# Tuning an antibody Fv against shikimate kinase

The starting design was an antibody Fv set against a mostly helical face of shikimate kinase from Gammaproteobacteria. Every structure and binding effect described here was computed, and none was measured.

Target sequence: MNTHNIILIGPMGSGKSTIGKMLAHSLDLPLLDSDKEIEQRTGATIPLIFEIEGEAGFRDREVAVIEEITRGTDWVLATGGGAILREENRRLFAERGFVVYLHASVHQQAERTAQDTQRPLLQNNDPRWWI

Starting design: VH: DVQLQESGPSLVKPSQTLSLTCSVTGDSITSDFRSWIRKFPGNRLEYMGYVSARGIIGYNPSLKSRISITRDTSKNQYYLDLNSVTTEDTATYYCANGVPIYWGQGTLVTVSA VL: DIVLTQSPATLSVTPGNSVSLSCRASQSVHSFLHWYQQKSHESPRLLIKYASRRESGIPSRFRGRGRGTRFRLSINSVETEDFGMYFCQQNQSFSFTFGGGTKLEIK

Backbone model:
Amino acid sequence: MNTHNIILIGPMGSGKSTIGKMLAHSLDLPLLDSDKEIEQRTGATIPLIFEIEGEAGFRDREVAVIEEITRGTDWVLATGGGAILREENRRLFAERGFVVYLHASVHQQAERTAQDTQRPLLQNNDPRWWI
Amino acid sequence: DVQLQESGPSLVKPSQTLSLTCSVTGDSITSDFRSWIRKFPGNRLEYMGYVSARGIIGYNPSLKSRISITRDTSKNQYYLDLNSVTTEDTATYYCANGVPIYWGQGTLVTVSA
Amino acid sequence: DIVLTQSPATLSVTPGNSVSLSCRASQSVHSFLHWYQQKSHESPRLLIKYASRRESGIPSRFRGRGRGTRFRLSINSVETEDFGMYFCQQNQSFSFTFGGGTKLEIK
């Protein structure tokens, strides 16, 4: 495969940033983070954007940022938990990258030494420590 | 029927602190995004800073060393303090709410010796 | 900072004619651009939000359009109450900035 466009999706607390860092490092690819990019471009925190513009305003910004940062090749993208809510994003993910869904099992991870994996190269983080 | 009314001195001497009050009626000051904006002679507008409903503060970087925005929920007021003013701070000062912006009535402040 | 350049600086028009005012951004603001009107001795009033959405109570003769870096405010059949200053403002960045304004005056 001549290009490595990997998109991590999943709920908040599924370990997208942690797994994204590990995967990007292992593959020697840059890690893109859509939430960080939104904050850098606006100079505002995501909670402030939600407060002022609501979810609809945040999602409009998210669609624009994702379209722009995924134009190239050879990257790992960590998305915000709600990025899949917009059809524009789902379409871009299907067109531009290999989508990896991160699923976390809080009880399973906390009680076992064995770990659940969804992909050969990926391991879900246990989100229990976020509660 | 939210009303925003600026109050404070119309004349301030150089090097002093310019202090303005925005009185809000028809709404709680913690229910919306509150800001200060000024209009210089010659129609140039400058956004000065804000305090969000949750209390998050942002300042224009050009003013950051001199500006303070605070609020008093018991009086339903928020405030602008601008330290060390010069004649270049002469402007009409507006309190405002929201983004997009809904403007108060404005008050002219002259900085003069 | 994102610079907004408004043109023309002054626009003279006979009532009943239509006009178009320009706002250009130094970088894309997508649709995060708003228009305000300020008449003499009054506070600015929101006309158009998010490039094209008229604020409640604004007459339909005011129309906004544009996306990215180029925006226009149109006023069809200018009325005498429309004379005054017009400003654009962006919130793509929360370092909010305004255009320099266009004065609409009677010809």
């Amino acid at each position: 495969m001549n290009t490595h466009n990997i998109i991590l999706i999943g709920p908040m607390g599924s370990g997208k940033s942690t797994i994204g860092k590990m995967l990007a490092h292992s593959l020697d690819l840059p890690l893109l983070d859509s939430d960080k990019e939104i904050e850098q471009r606006t100079g505002a925190t995501i909670p402030l954007i939600f407060e002022i513009e609501g979810e609809a305003g945040f999602r409009d910004r998210e669609v624009a940022v994702i379209e722009e940062i995924t134009r190239g090749t050879d990257w790992v993208l960590a998305t915000g938990g709600g990025a899949i809510l917009r059809e524009e994003n789902r379409r871009l993910f299907a067109e531009r990258g290999f989508v990896v869904y991160l699923h976390a099992s809080v009880h399973q991870q906390a009680e076992r030494t064995a770990q659940d994996t969804q992909r050969p190269l990926l391991q879900n983080n246990d989100p229990r420590w976020w509660i | 029927d939210v009303q925003l009314q600026e109050s404070g001195p119309s004349l301030v001497k150089p090097s002093q602190t310019l202090s303005l009050t925005c009185s809000v009626t028809g709404d709680s000051i913690t229910s919306d995004f509150r800001s200060w904006i000024r209009k210089f002679p010659g129609n140039r507008l400058e956004y000065m800073g804000y305090v969000s409903a949750r209390g998050i503060i942002g300042y224009n970087p050009s003013l950051k060393s001199r500006i303070s925005i605070t609020r008093d929920t018991s009086k339903n007021q928020y405030y602008l303090d601008l330290n060390s003013v010069t004649t270049e701070d002469t402007a009409t000062y507006y309190c405002a709410n929201g983004v997009p912006i809904y403007w108060g009535q404005g008050t002219l402040v002259t900085v003069s010796a | 900072d994102i610079v907004l350049t408004q043109s023309p600086a002054t626009l003279s028009v006979t009532p009943g004619n239509s006009v178009s005012l320009s706002c250009r951004a130094s970088q894309s603001v997508h649709s995060f651009l708003h228009w305000y009107q300020q008449k003499s001795h009054e506070s600015p009033r929101l006309l158009i939000k998010y490039a094209s959405r008229r604020e409640s109570g604004i007459p339909s003769r005011f129309r906004g359009r544009g996306r990215g870096t180029r925006f226009r405010l149109s006023i069809n059949s200018v009325e005498t109450e429309d004379f005054g200053m017009y400003f654009c403002q962006q919130n793509q960045s929360f370092s909010f900035t305004f255009g320099g304004g266009t004065k609409l005056e009677i010809k």

Numbering runs sequentially along each chain and follows no antibody scheme. Heavy-chain residues carry the prefix H:, light-chain residues L:, and target residues no prefix.

The heavy chain covered the helix bearing L48, E51 and I52. In CDR-H2, H:S52 hydrogen-bonded to E51, while H:A53 and H:R54 reached it through backbone hydrogen bonds. H:Y50 and H:I56 lay against L48, and H:F33 and H:V99 against I52.

In CDR-L3, L:F94 formed a backbone-to-backbone hydrogen bond with T42 and nestled among T42, A44, L48, I49 and I52. L:N91 hydrogen-bonded to E53 and, like L:Q92, made a backbone hydrogen bond to R61. In CDR-L1, L:F32 rested on R61, and L:H30 touched A64 and hydrogen-bonded to E68.

## Round 1: H:S52L/H:R54K/L:F32Y/L:Y50W

For H:S52L/H:R54K/L:F32Y/L:Y50W, predicted binding moved in neither direction to speak of, and the start remained the running best.

H:L52 traded the serine's hydrogen bond for packing against L48, E51 and I52, and H:K54 formed a salt bridge with E51. L:Y32 still rested on R61, while L:W50 found no lasting contact. The pose shifted, bringing L:F94 onto E53 but costing the contacts of H:A53, H:I56 and H:V99. Gains and losses may have cancelled.

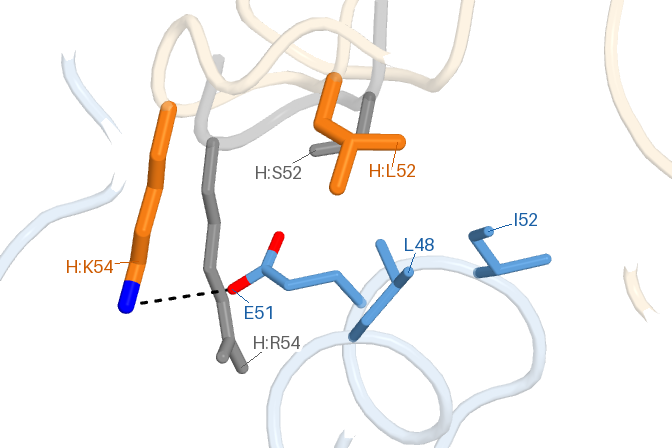
H:S52L and H:R54K beside L48, E51 and I52, with the old binder laid onto the new pose, old side chains in gray, new ones in orange and target residues in blue. Throughout, dashed lines are the polar contacts of just the one model drawn; some don't hold up in repeat predictions, and the text doesn't count them.

## Round 2: H:S52T/L:F32V/L:Q92H/L:S93D

When it came to H:S52T/L:F32V/L:Q92H/L:S93D, predicted binding got worse, and the set was dropped.

H:T52 kept the hydrogen bond to E51 and packed against it too. L:V32 and L:H92 preserved the R61 contacts, the histidine also reaching R41, while L:D93 only grazed T42. The shifted pose added contacts with R41, E53 and D60, but L:F94 lost its backbone bond to T42, and both it and H:Y50 left L48. That loosening may explain the decline, though no single mutation can be blamed.

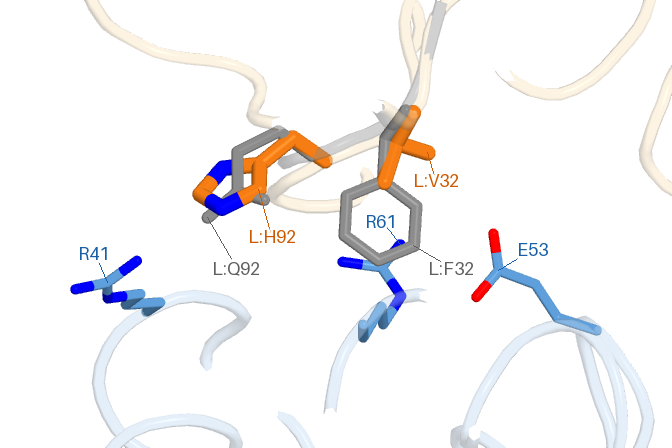
L:Q92H and L:F32V with R41, E53 and R61, the old binder laid onto the new pose.

## Round 3: H:S52L/H:R54N/L:H30R/L:F94H

Versus the running best, H:S52L/H:R54N/L:H30R/L:F94H was predicted to be a far weaker binder and was discarded.

The variant could not be placed reliably, so there were no new contacts to read. It altered two E51 partners, the E68 partner and the ring at L:94 together. A smaller, more polar histidine may suit that ring's greasy surroundings poorly, but its share of the loss is unknown.

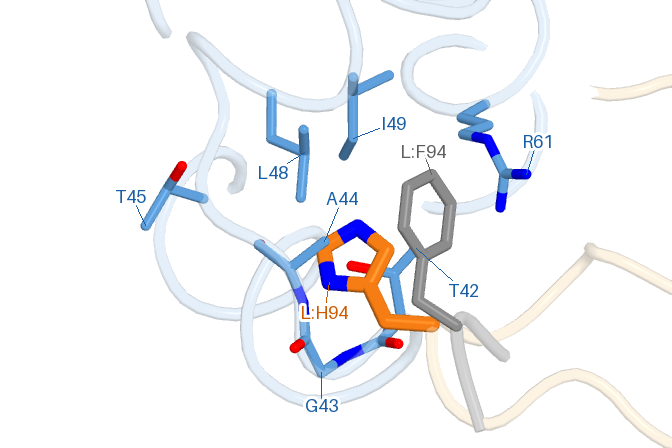
L:F94H with T42, G43, A44, T45, L48, I49 and R61, the variant laid onto the earlier design's pose.

## Round 4: L:S95G

L:S95G made predicted binding weaker, so the serine stayed.

The serine had only brushed T42, and glycine made no stable contact. The pose shifted and H:V99 came off I52. These changes explain little, although glycine's flexibility could have unsettled the loop beside L:F94.

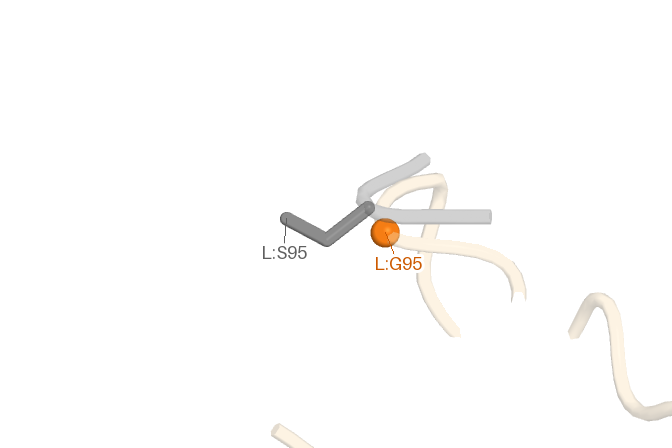
L:S95G, with no target residue near enough to draw.

## Round 5: L:Q92D

Were the binder to take on L:Q92D, the predicted result would be much the same binding. The running best was unchanged.

Aspartate kept the backbone bond to R61 and added a salt bridge with R41. Charged groups give up favorable interactions with water when they pair, which may be why the new bridge brought no net benefit.

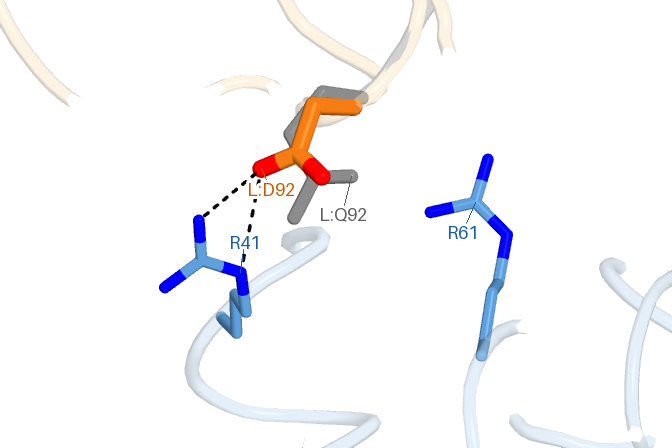
L:Q92D with R41 and R61.

## Round 6: H:S52K

The H:S52K variant gave a large loss of predicted affinity and was rejected.

Lysine might look like a natural partner for E51, yet no dependable pose emerged. Serine had bonded to that glutamate at short range, and a long, charged side chain probably could not take over the same geometry.

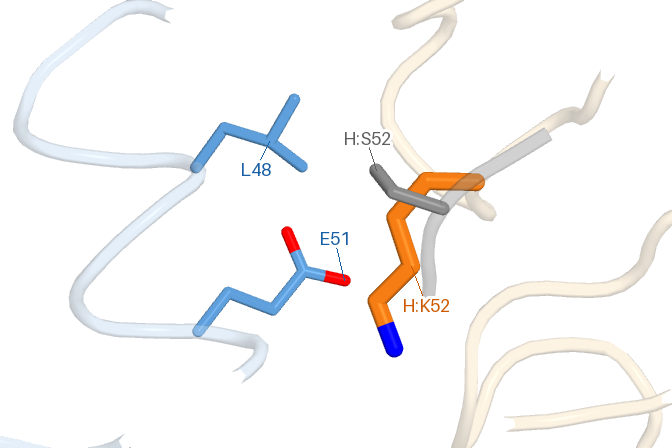
H:S52K near L48 and E51, the variant laid onto the earlier design's pose.

## Round 7: L:F94M

With L:F94M, predicted binding went downward, and phenylalanine was retained.

Methionine preserved the backbone bond to T42 and still touched I52, but no longer packed against T42, A44, L48 or I49. Hydrophobicity alone seemed insufficient: a slim, flexible chain covered less of this patch than a broad ring.

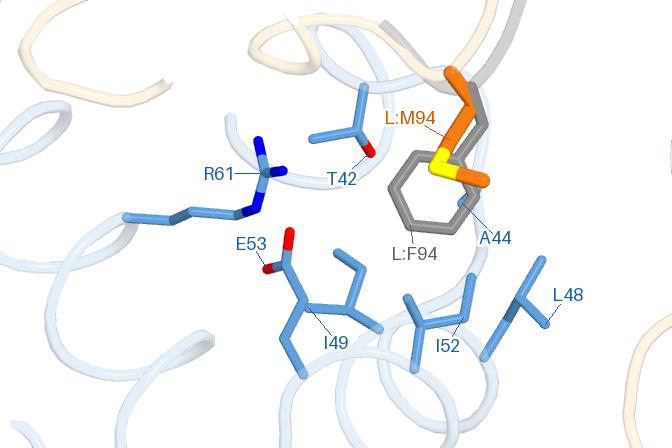
L:F94M amid T42, A44, L48, I49, I52, E53 and R61.

## Round 8: H:S52T

As for H:S52T on its own, predicted binding got better, and this became the running best.

Threonine kept the hydrogen bond to E51 and added packing against E51 and I52. As the pose adjusted, H:Y50 moved from L48 to I52, L:F94 reached E53, and H:V99 eased off I52. The extra methyl group probably filled space without sacrificing the hydroxyl's bond. Round 2 had included this mutation, so its companions there apparently masked the benefit.

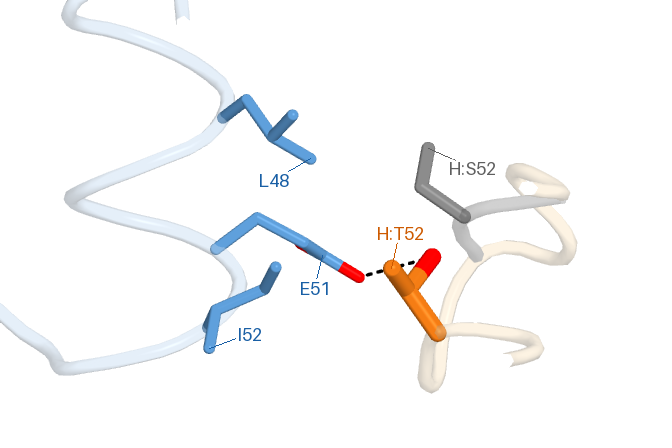
H:S52T beside L48, E51 and I52.

## Round 9: L:F94A

Against the new running best, L:F94A was predicted to be the weaker binder and was not kept.

The backbone bond to T42 survived, but all the ring's packing disappeared. H:Y50 and H:T52 also lost I52, while H:I56 picked up E51. The ring therefore seemed to support neighboring heavy-chain contacts as well as its own.

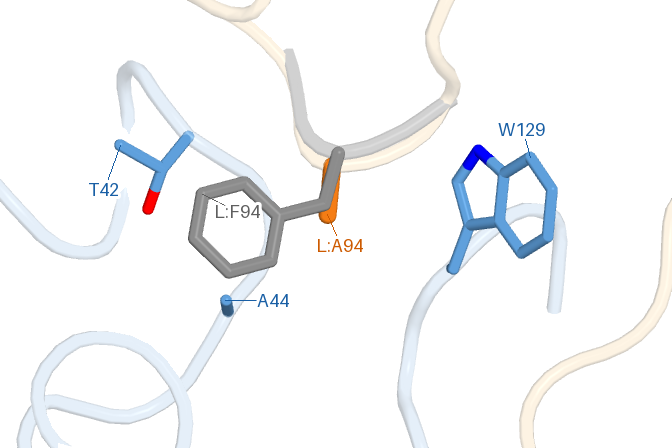
L:F94A with T42, A44 and W129, the old binder laid onto the new pose.

## Round 10: H:R54D

H:R54D weakened predicted binding, so arginine stayed.

Aspartate retained both the backbone bond and the packing with E51, but put a negative charge beside that glutamate. With the contacts otherwise intact, repulsion was the likely cause.

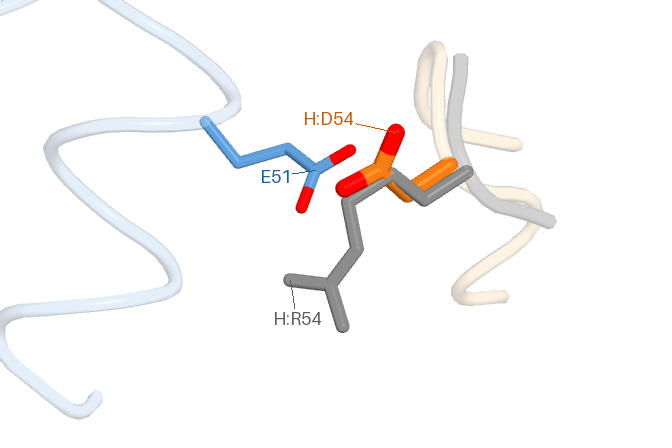
H:R54D next to E51.

## Round 11: H:Y50N/H:R54K/L:N91P/L:F94I

Adopting H:Y50N/H:R54K/L:N91P/L:F94I would, by prediction, bring a large loss of binding, and the set was left behind.

No trustworthy pose was found. Two aromatic rings that had touched I52 were removed, and proline could not reproduce the asparagine's hydrogen bond to E53. Any of these changes could have contributed.

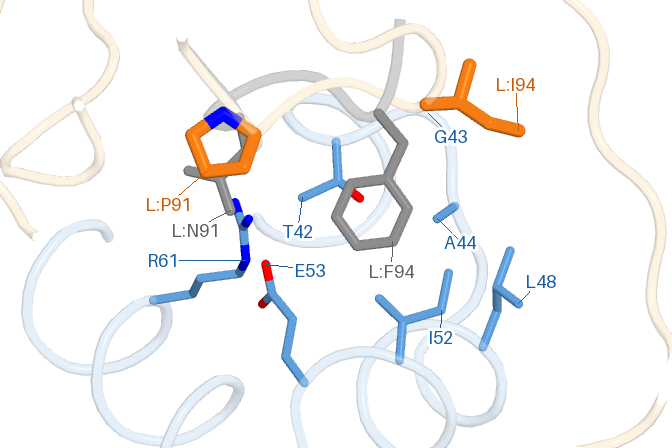
L:F94I and L:N91P with T42, G43, A44, L48, I52, E53 and R61, the variant laid onto the earlier design's pose.

## Round 12: H:T52I/H:A53S/H:R54M/L:F32A

The H:T52I/H:A53S/H:R54M/L:F32A variant showed a steep fall in predicted affinity and was set aside.

Its placement was too uncertain to assign contacts. Three consecutive E51 partners had changed, losing a hydroxyl at H:52 and a positive charge at H:54, and the ring against R61 was gone. Their effects could not be separated.

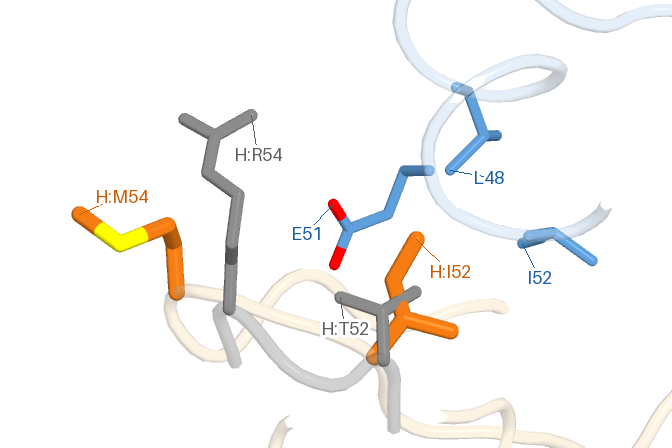
H:T52I and H:R54M near L48, E51 and I52, the variant laid onto the earlier design's pose.

## Round 13: L:F94N

For L:F94N, the direction of predicted binding was sharply downward, leaving the running best in place.

Asparagine held the T42 backbone bond but packed only against A44. The pose shifted and H:T52 lost I52. This was a larger loss than with methionine or alanine, perhaps because it both removed the ring and put a polar amide in a hydrophobic patch.

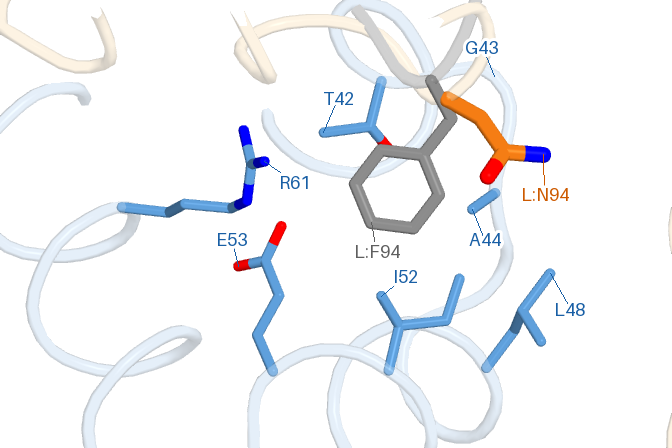
L:F94N with T42, G43, A44, L48, I52, E53 and R61.

## Round 14: H:T52N

When it came to H:T52N, predicted binding got far worse, and threonine was kept.

Although asparagine can donate hydrogen bonds, the variant had no reliable pose. Its longer amide may have matched neither the short hydroxyl bond of serine and threonine nor the nonpolar packing that leucine offered in round 1.

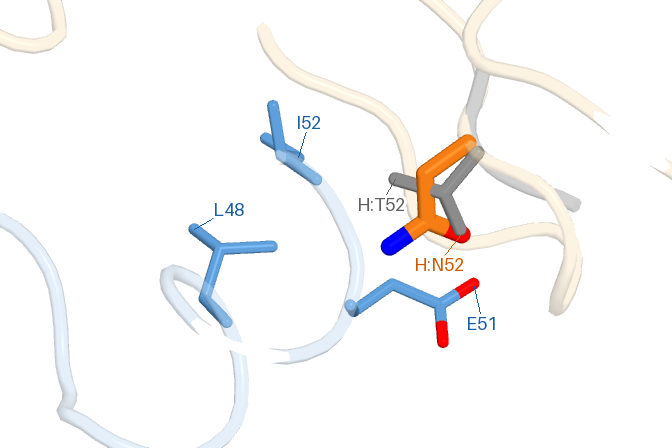
H:T52N near L48, E51 and I52, the variant laid onto the earlier design's pose.

## Round 15: H:Y50H

Versus the running best, H:Y50H was computed to be the weaker binder and went no further.

Tyrosine had lain against I52, whereas histidine made no persistent contact. H:V99 regained I52, evidently without compensating. The smaller, more polar ring probably lacked the necessary reach.

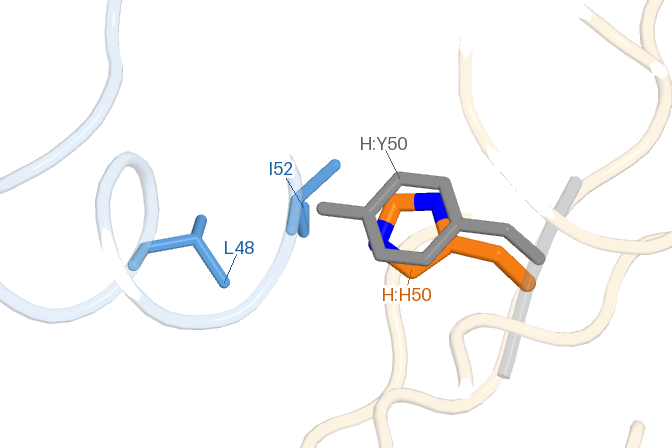
H:Y50H with L48 and I52.

## Round 16: L:H30L

L:H30L made predicted binding much stronger and joined H:S52T in the running best.

By this stage the histidine touched only A64, its initial hydrogen bond to E68 no longer present. With a shift in pose, leucine packed against A64, V65 and E68. A branched nonpolar side chain probably suited this helical surface, where even a glutamate offers carbon atoms to pack against.

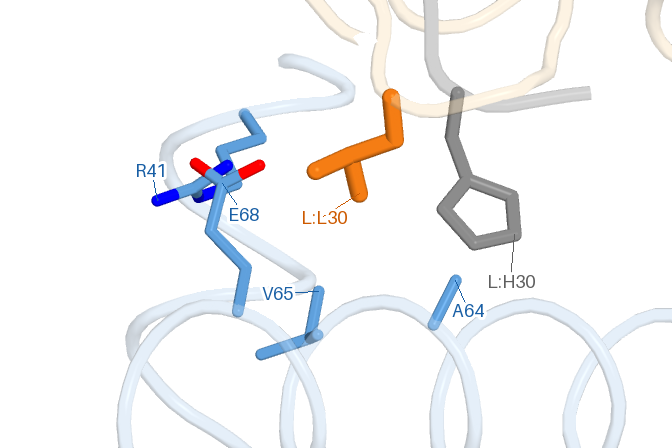
L:H30L with R41, A64, V65 and E68.

## Round 17: H:V99L/L:N91D/L:Q92I/L:F94Y

Were the binder to take on H:V99L/L:N91D/L:Q92I/L:F94Y, the predicted result would be an improvement. All four were carried forward.

H:L99 packed against I52 and E53, which valine had only skimmed. L:D91 lost the hydrogen bond to E53 but kept the backbone bond to R61. L:I92 also kept its R61 bond and added a backbone-to-backbone bond with T42. L:Y94 retained the T42 backbone bond and all the ring's packing except that against T42, and it hydrogen-bonded to E53. Tyrosine thus appeared to take over the asparagine's role, though the gain belongs to the set as a whole.

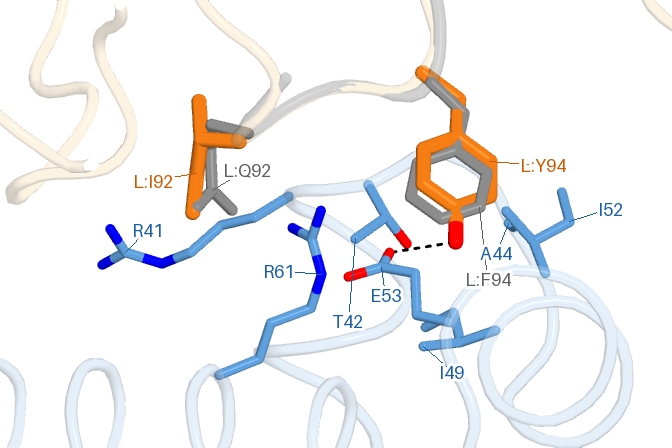
L:F94Y and L:Q92I with R41, T42, A44, I49, I52, E53 and R61.

## The final design

The best design overall carried H:S52T/H:V99L/L:H30L/L:N91D/L:Q92I/L:F94Y. It was predicted to bind far better than the start, with a confidently modelled interface.

Final design: VH: DVQLQESGPSLVKPSQTLSLTCSVTGDSITSDFRSWIRKFPGNRLEYMGYVTARGIIGYNPSLKSRISITRDTSKNQYYLDLNSVTTEDTATYYCANGLPIYWGQGTLVTVSA VL: DIVLTQSPATLSVTPGNSVSLSCRASQSVLSFLHWYQQKSHESPRLLIKYASRRESGIPSRFRGRGRGTRFRLSINSVETEDFGMYFCQQDISYSFTFGGGTKLEIK

In this model H:R54 also formed a salt bridge with E51, and L:F32 touched A64. The framework residue L:R67 paired with E67, although it lay near the like-charged R71.

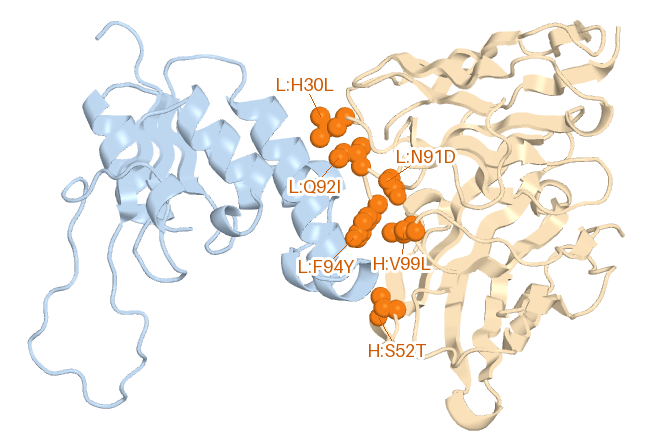
The whole final complex, with the target in pale blue, the binder in pale orange and side chains that differ from the start as orange spheres.

## What this target wants from a binder

The predictions favor a large aromatic side chain, phenylalanine or tyrosine, at L:94, covering A44, L48, I49 and I52. Methionine, alanine and especially asparagine fared worse despite keeping the T42 backbone bond. Around that ring, the best model covered L48 and I52 with H:F33, H:Y50, H:I56 and H:L99, and tyrosine was preferred to histidine at H:50.

At E51, the predictions favor a compact hydroxyl at H:52, with threonine ahead of serine, backed by the backbone bonds of H:53 and H:54. They argue against lysine or asparagine at H:52, and for arginine over a negative charge at H:54.

On the helix bearing A64, V65 and E68, they favor nonpolar packing from leucine at L:30, the largest predicted gain of any round. The best model also kept L:F32 against R61 and the backbone bonds from L:91 and L:92, while glycine at L:95 was disfavored. Overall, well-fitted packing that preserved existing hydrogen bonds did more for predicted binding than an added salt bridge.